Interviewer: What surface does the binder cover? Our target is a PA2169 family four-helix-bundle protein from Betaproteobacteria.

Target: MCALSLSGVQNMADNSADRDDVIDVLQDLAECSKDGEYGFRACAEQADRADLKAMFLQRAADCRNAVAELNEHIRSMGGNITEHGSAAAAIHRGWVAVKTTLTTYDDKAVLEECERGEDNAKARYMNALKKPLPAAVQLIVERQYQGVLRNHEQIKSLRDQFRATA

Starting minibinder: SPPRPGETPGERAERIRLRPHFIRILAQLRRLLAAGYQFLADNPNDEEGRALVQQTIAEVREQEVEVIAKIEAYA

Predicted starting complex, target first:
Amino acid sequence: MCALSLSGVQNMADNSADRDDVIDVLQDLAECSKDGEYGFRACAEQADRADLKAMFLQRAADCRNAVAELNEHIRSMGGNITEHGSAAAAIHRGWVAVKTTLTTYDDKAVLEECERGEDNAKARYMNALKKPLPAAVQLIVERQYQGVLRNHEQIKSLRDQFRATA
Amino acid sequence: SPPRPGETPGERAERIRLRPHFIRILAQLRRLLAAGYQFLADNPNDEEGRALVQQTIAEVREQEVEVIAKIEAYA
């Protein structure tokens, strides 16, 4: 894109974010999104209303797609991704699913837990965007962040509907 | 399960509804603990995996205590 940066042209390694640091950021977001996939799938199982189930399944799919996209970039940068997933990660995700189930007795509780998870995702993406990222990576992370913001507002609006009708 | 001293009908209904839920959760927590301990036994040299699993076990054990207390309180 911008070939005009003298510093960038003269010393691309110095003008680029540290590759290992970028990989670490993407790995953190991929783990967050994998937790989200399992959490939203658990929310869908616990929800009573069919429209909430459908919304949570779509969010789980969005998280899975975000993981795939992030992993593509990690792999292209020489970063480590697991083709089969690690047994440790599987145990952790099983815990995420059970923890979600623990607090979700009805649709109001399901929405409150999902909002808490979206607050966490929002914070993780905001922190990632504060770090130096290559332009192509930054665009992807920003797009995923905007999706998190939309999801958070949708969940918040639905939770407010339950409070108004309680 | 019979009413308890000072328990409202609403409180009783909630107790009856939630106790099976927590019993199912307890079974899931115990399966996670078993898997976690097995992972630690099978993987003595996986520093990152072991750290994640140890943290998970600690969190699950903390919740197990609370879930057991809920099941007893709702008995």

Designer: Two binder helices cover a largely hydrophobic stretch of target helix, from Ala87 to Leu102, and reach Tyr105 in the following loop. All structures and binding outcomes here are computed, not measured.

Interviewer: The starting binder is our first reference. Its Ile25 packs against target Val98, Thr101 and Leu102, and its Gln63 against Trp95 and Leu102. Does I25V/Q63V sacrifice binding strength?

Designer: No, predicted strength is preserved, and the reference stays. Val25 keeps only Leu102 and Val63 only Trp95, so the lost contacts seem dispensable.

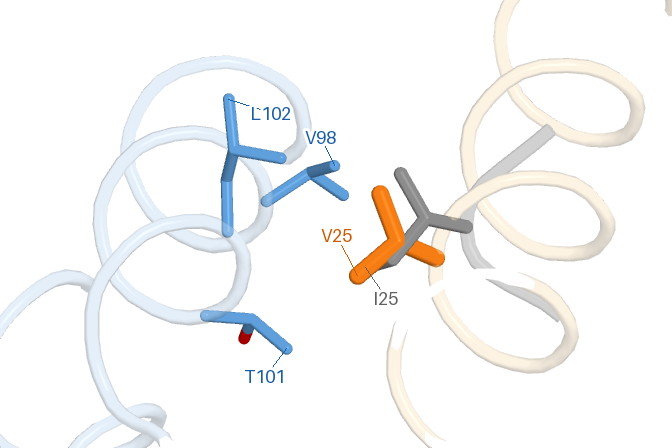
I25V beside target Val98, Thr101 and Leu102, with old side chains gray, new ones orange and target residues blue. Here and below, any dashes link polar atoms that lie close in one sampled model; only those that persist from model to model count as bonds in the text.

Interviewer: Phe22 rests on target Leu102, and Thr56 on Trp95. Gain, loss or no change from F22L/T56S?

Designer: A predicted gain, making this the reference. Leu22 meets target Tyr105, and Ser56 hydrogen-bonds to His92. Binder Arg17 and His21 also find target Asp106 and Asp48 respectively, so the benefit may be partly indirect.

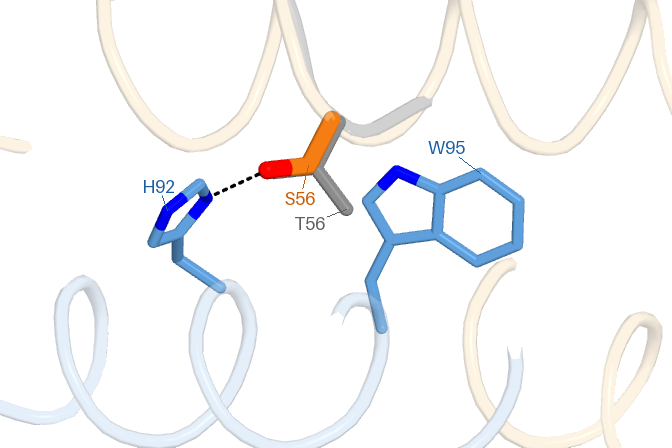
T56S near target His92 and Trp95, with the old binder laid onto the new pose.

Interviewer: Ile25 now touches just target Leu102, while Glu59 packs against Trp95 and hydrogen-bonds to it. Would I25M/E59M bind weaker than the reference, or stronger?

Designer: Weaker, the models suggest. Met25 adds target Gln46, but Met59 cannot keep the hydrogen bond, and binder Arg24 nears the like-charged target Lys53. The cause isn't isolated.

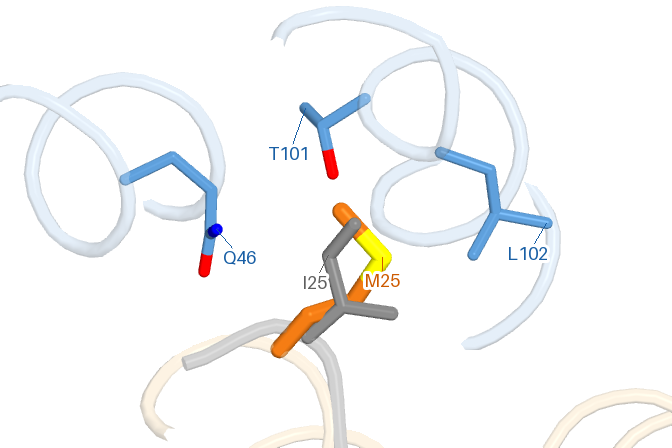
I25M with target Gln46, Thr101 and Leu102.

Interviewer: His21 hydrogen-bonds to target Asp48 and the Tyr105 backbone, and Ile25 sits on Leu102. Does H21R/I25Q cost strength?

Designer: No, predicted strength improves, and both mutations enter the reference. Arg21 forms salt bridges with target Asp48 and Asp107 and bonds to the Gln46 and Tyr105 backbones. Gln25 bonds to the Leu102 backbone. Long hydrogen-bond donors probably suit these acids and exposed carbonyls.

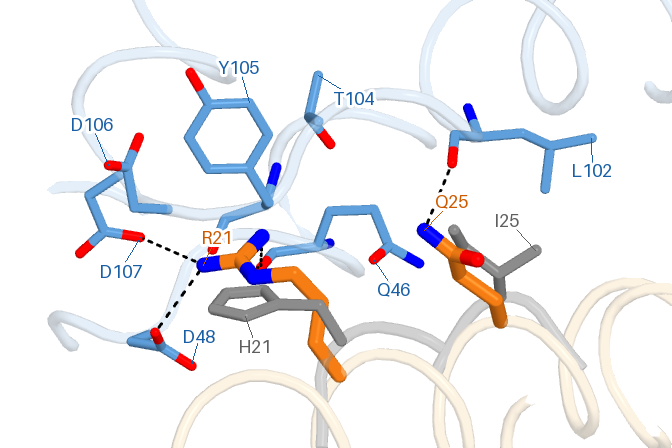
H21R/I25Q among target Gln46, Asp48, Leu102 and Thr104 through Asp107.

Interviewer: Arg21 holds that network, and Phe39 covers target Ala87, Ala88 and Ile91. Gain, loss or no change from R21E/F39L?

Designer: A large predicted loss, with no reliable placement of the binder. Glutamate would probably repel the target's aspartates, though the smaller Leu39 may contribute.

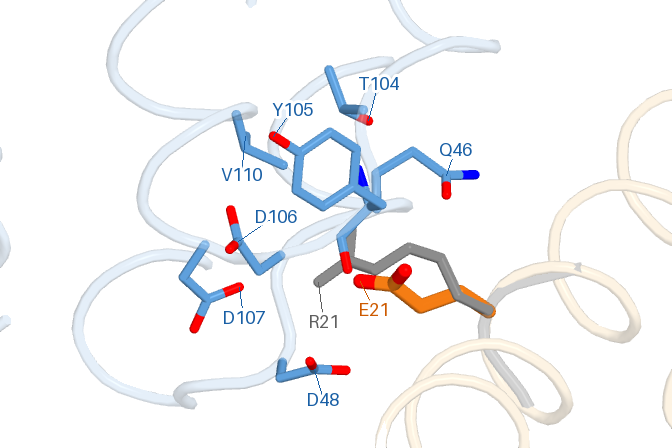
R21E laid onto the earlier design's pose, near target Asp48, Tyr105, Asp106 and Asp107.

Interviewer: Gln25 bonds to target Leu102's backbone, and Leu29 lies against Trp95. Would Q25F/L29E be weaker or stronger?

Designer: Predicted to be weaker. Phe25 packs on target Val98 and Leu102 but loses that bond. Glu29 still touches Trp95, placing a charge on a hydrophobic surface, which is probably costly.

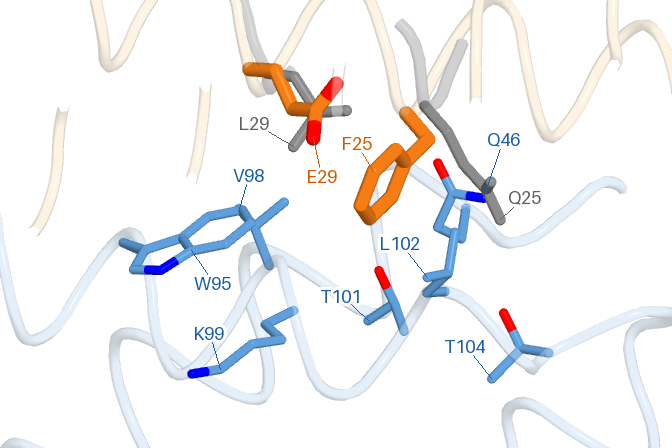
Q25F/L29E facing target Gln46, Trp95, Val98 and Leu102.

Interviewer: Gln28 contacts target Glu45 and Val98 and hydrogen-bonds to Gln46. Ser56 bonds to His92. Does Q28M/S56I sacrifice strength?

Designer: No, modelled strength improves, and this becomes the reference. Met28 fits against target Ala42, Glu45 and Val98, and Ile56 against Ile91, His92 and Trp95. Together, their added nonpolar packing apparently outweighs the lost hydrogen bonds.

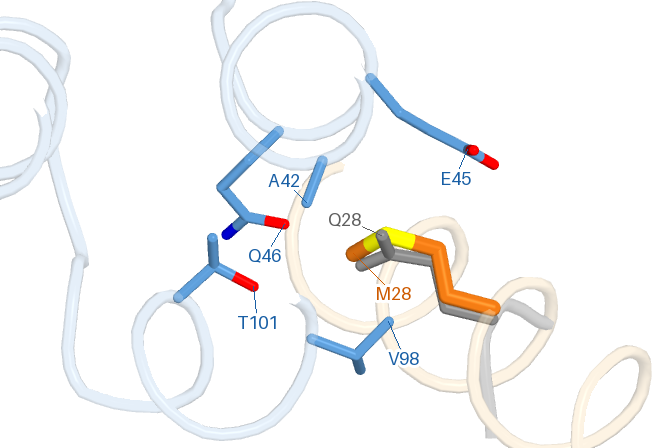
Q28M with target Ala42, Glu45, Gln46, Val98 and Thr101.

Interviewer: Arg17 bonds to target Tyr105's backbone. Arg24 pairs with Asp48 and bonds to the Glu45 and Gln46 backbones. Gain, loss or no change from R17K/R24Q?

Designer: A computed loss. Lys17 finds no lasting partner, and Gln24 merely rests on target Glu45. Arginine's reach and multiple hydrogen-bond donors are probably missed.

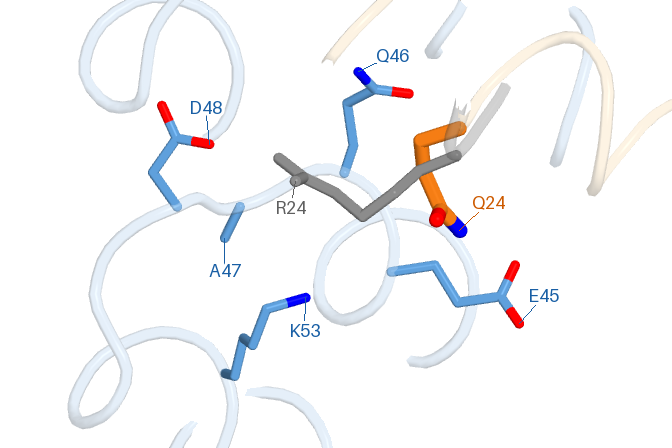
R24Q near target Glu45, Gln46, Asp48 and Lys53.

Interviewer: Ala35 touches target Ile91, and Val53 touches Ala88. Weaker or stronger with A35W/V53M?

Designer: Much weaker, by prediction. Trp35 reaches target Tyr38 and Met53 moves to Ile91, while binder Leu52 loses target His92. The extra bulk may disturb a close fit.

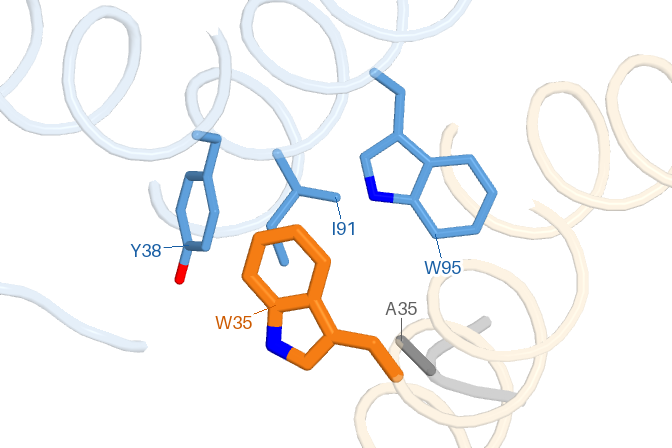
A35W beside target Tyr38, Ile91 and Trp95.

Interviewer: Arg17 has its bond to target Tyr105, and Gln25 now bonds to the Thr101 and Leu102 backbones. Does R17Q/Q25W give up strength?

Designer: Yes, predicted strength falls. Gln17 only grazes the target loop. Trp25 packs against Gln46, Leu102 and Tyr105, but that seemingly cannot replace the backbone bonds lost at both positions.

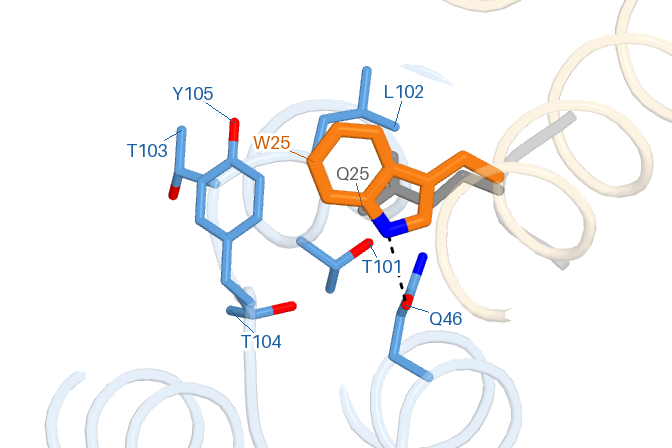
Q25W with target Gln46 and Thr101 through Tyr105.

Interviewer: Arg31 forms a salt bridge with target Glu45, and Gly36 skims Ile91. Gain, loss or no change from R31Q/G36F?

Designer: A loss in the models. Gln31 lets go of the target. Phe36 packs on Ile91, but binder Met28 and Leu32 lose target Ala42 and Gly94 respectively. Missing charge or crowding could explain it.

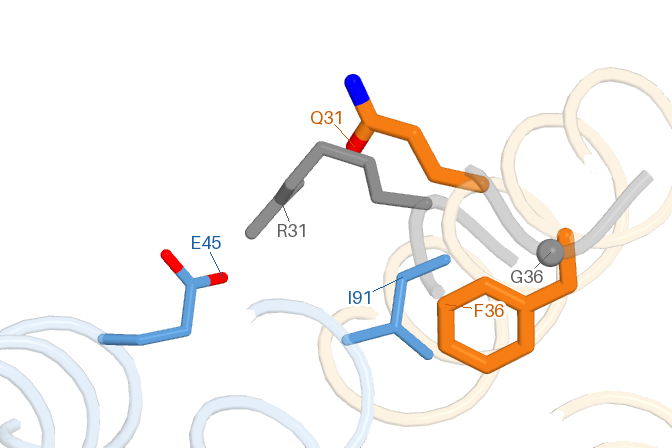
R31Q/G36F with target Glu45 and Ile91.

Interviewer: Back to Arg17 at target Tyr105, and Arg24 at Glu45, Gln46 and Asp48. Would R17Y/R24Q bind weaker or stronger?

Designer: Far weaker, the predictions say. Neither replacement holds a contact, the binder shifts, and its Arg21 loses target Asp48. The two arginines may help fix its position.

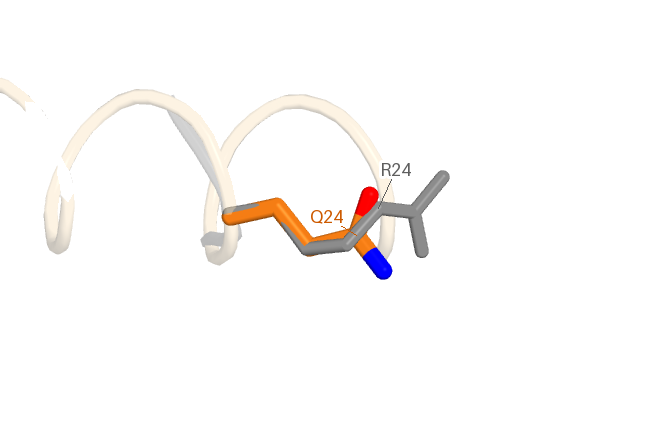
R24Q with the old binder laid onto the new pose and no target residue close enough to draw.

Interviewer: Ala27 brushes target Glu45, and Glu59 hydrogen-bonds to Trp95. Does A27S/E59D sacrifice strength?

Designer: No, computed strength is about equal, so the reference stands. Ser27 remains peripheral. Asp59 touches target Trp95 without the hydrogen bond, suggesting that bond matters little.

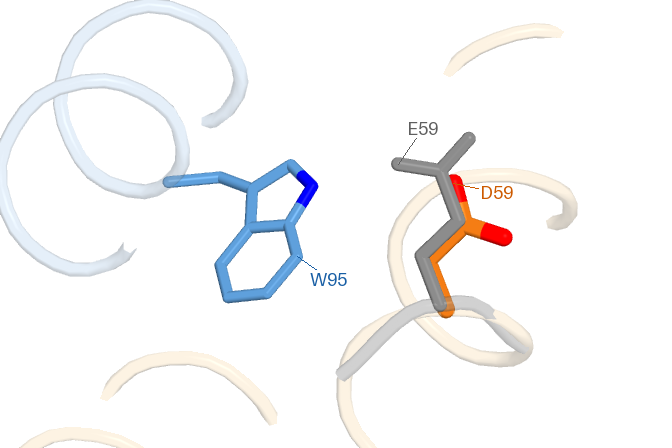
E59D beside target Trp95.

Interviewer: Leu29 packs against target Trp95 and Leu102, with Glu59 also on Trp95. Gain, loss or no change from L29E/E59M?

Designer: A large predicted loss. Met59 stays on target Trp95, but Glu29 disengages and binder Gln25 loses target Leu102. As before, charge at position 29 is a likely problem, though never tested alone.

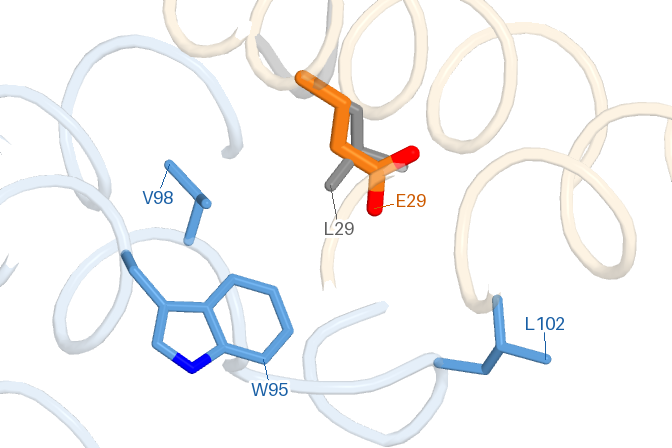
L29E facing target Trp95, Val98 and Leu102.

Interviewer: Met28 lies against target Ala42, Glu45 and Val98, while Gly49 hardly reaches Ala88. Weaker or stronger with M28W/G49I?

Designer: Predicted to be much weaker. Trp28 adds target Arg41 and Ile49 packs on Ala88, yet binder Leu52 loses both Ala88 and His92. The larger side chains may prop the surfaces apart.

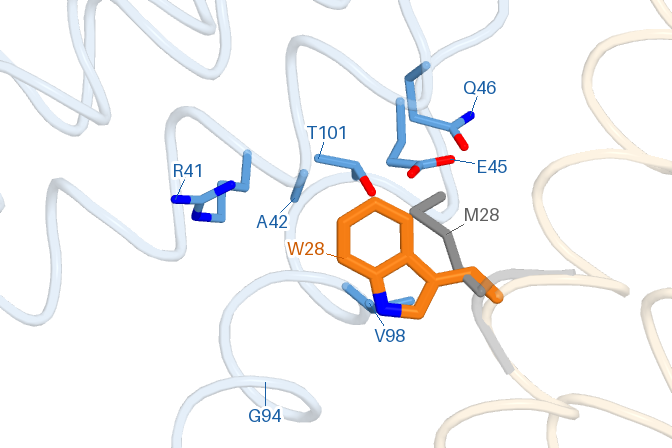
M28W among target Arg41, Ala42, Glu45 and Val98.

Interviewer: Arg24 has its salt bridge to target Asp48 and its backbone partners, whereas Lys70 has no consistent contact. Does R24A/K70E cost strength?

Designer: Yes, modelled strength drops. Ala24 scarcely reaches target Glu45 and Gln46, and Glu70 also lacks a partner. That points to Arg24, though the more negative overall charge could matter.

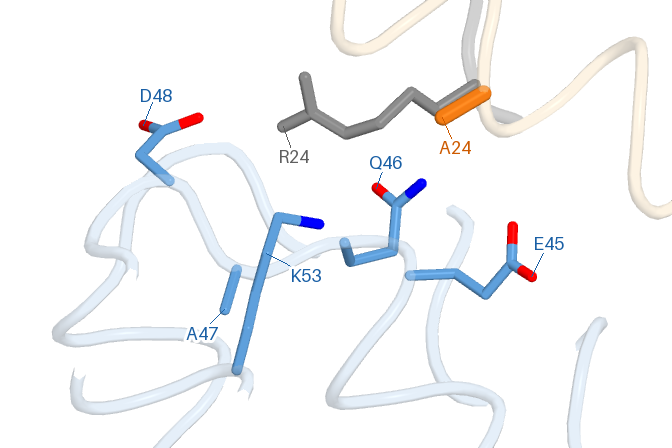
R24A near target Glu45, Gln46, Asp48 and Lys53.

Interviewer: Take Arg24, with those same bonds, and Phe39 on target Ala87, Ala88 and Ile91. Gain, loss or no change from R24Q/F39N?

Designer: A predicted loss. Gln24 makes only glancing contact. Asn39 bonds to target Ala87's backbone but leaves Ala88, and binder Arg21 loses target Asp107. One new hydrogen bond probably cannot repay the missing salt bridges and aromatic packing.

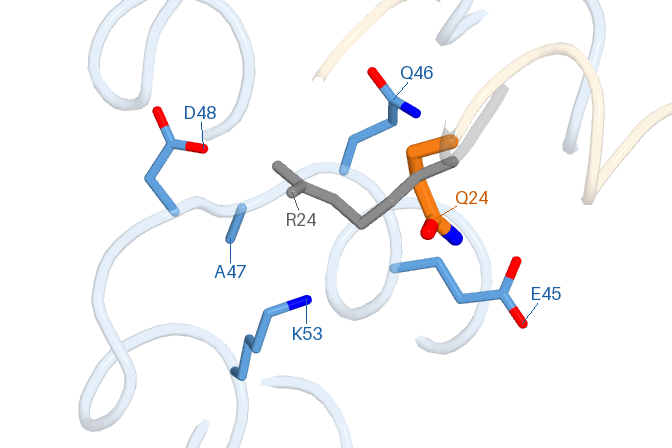
R24Q beside target Glu45, Gln46, Asp48 and Lys53.

Interviewer: Which design comes out best?

Designer: The reference carrying H21R/F22L/I25Q/Q28M/T56I relative to the start. Its predicted binding is far better, with a confidently modelled interface.

Final binder: SPPRPGETPGERAERIRLRPRLIRQLAMLRRLLAAGYQFLADNPNDEEGRALVQQIIAEVREQEVEVIAKIEAYA

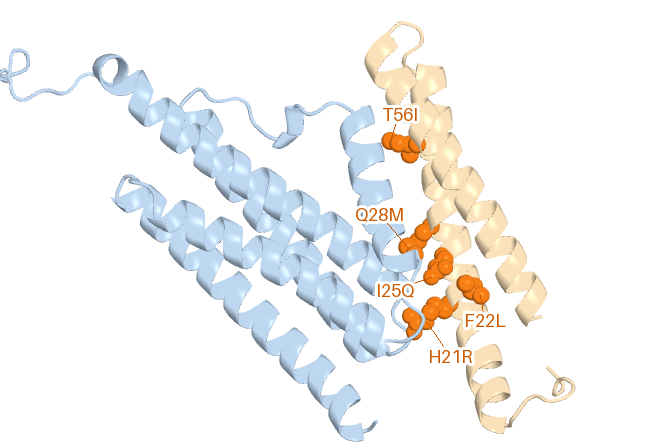
The final complex, with the target pale blue, the binder pale orange and side chains differing from the start as orange spheres.

Interviewer: What does this target want from a binder?

Designer: The predictions favor nonpolar binder residues along the target helix from Ala87 to Leu102: Met28, Leu29, Leu32, Phe39, Leu52 and Ile56. Beside them, they favor binder arginines at 21, 24 and 31 for target Glu45, Asp48 and Asp107, with binder Arg17 and Gln25 bonding to the target's backbone.

They disfavor acids at binder positions 21 and 29, replacing those arginines, large aromatics at 25 and 28, and extra bulk at 35, 36, 49 and 53. Positions 27, 59 and 63 appear to tolerate some change. Since every mutant carries two mutations, each single-position preference remains an inference.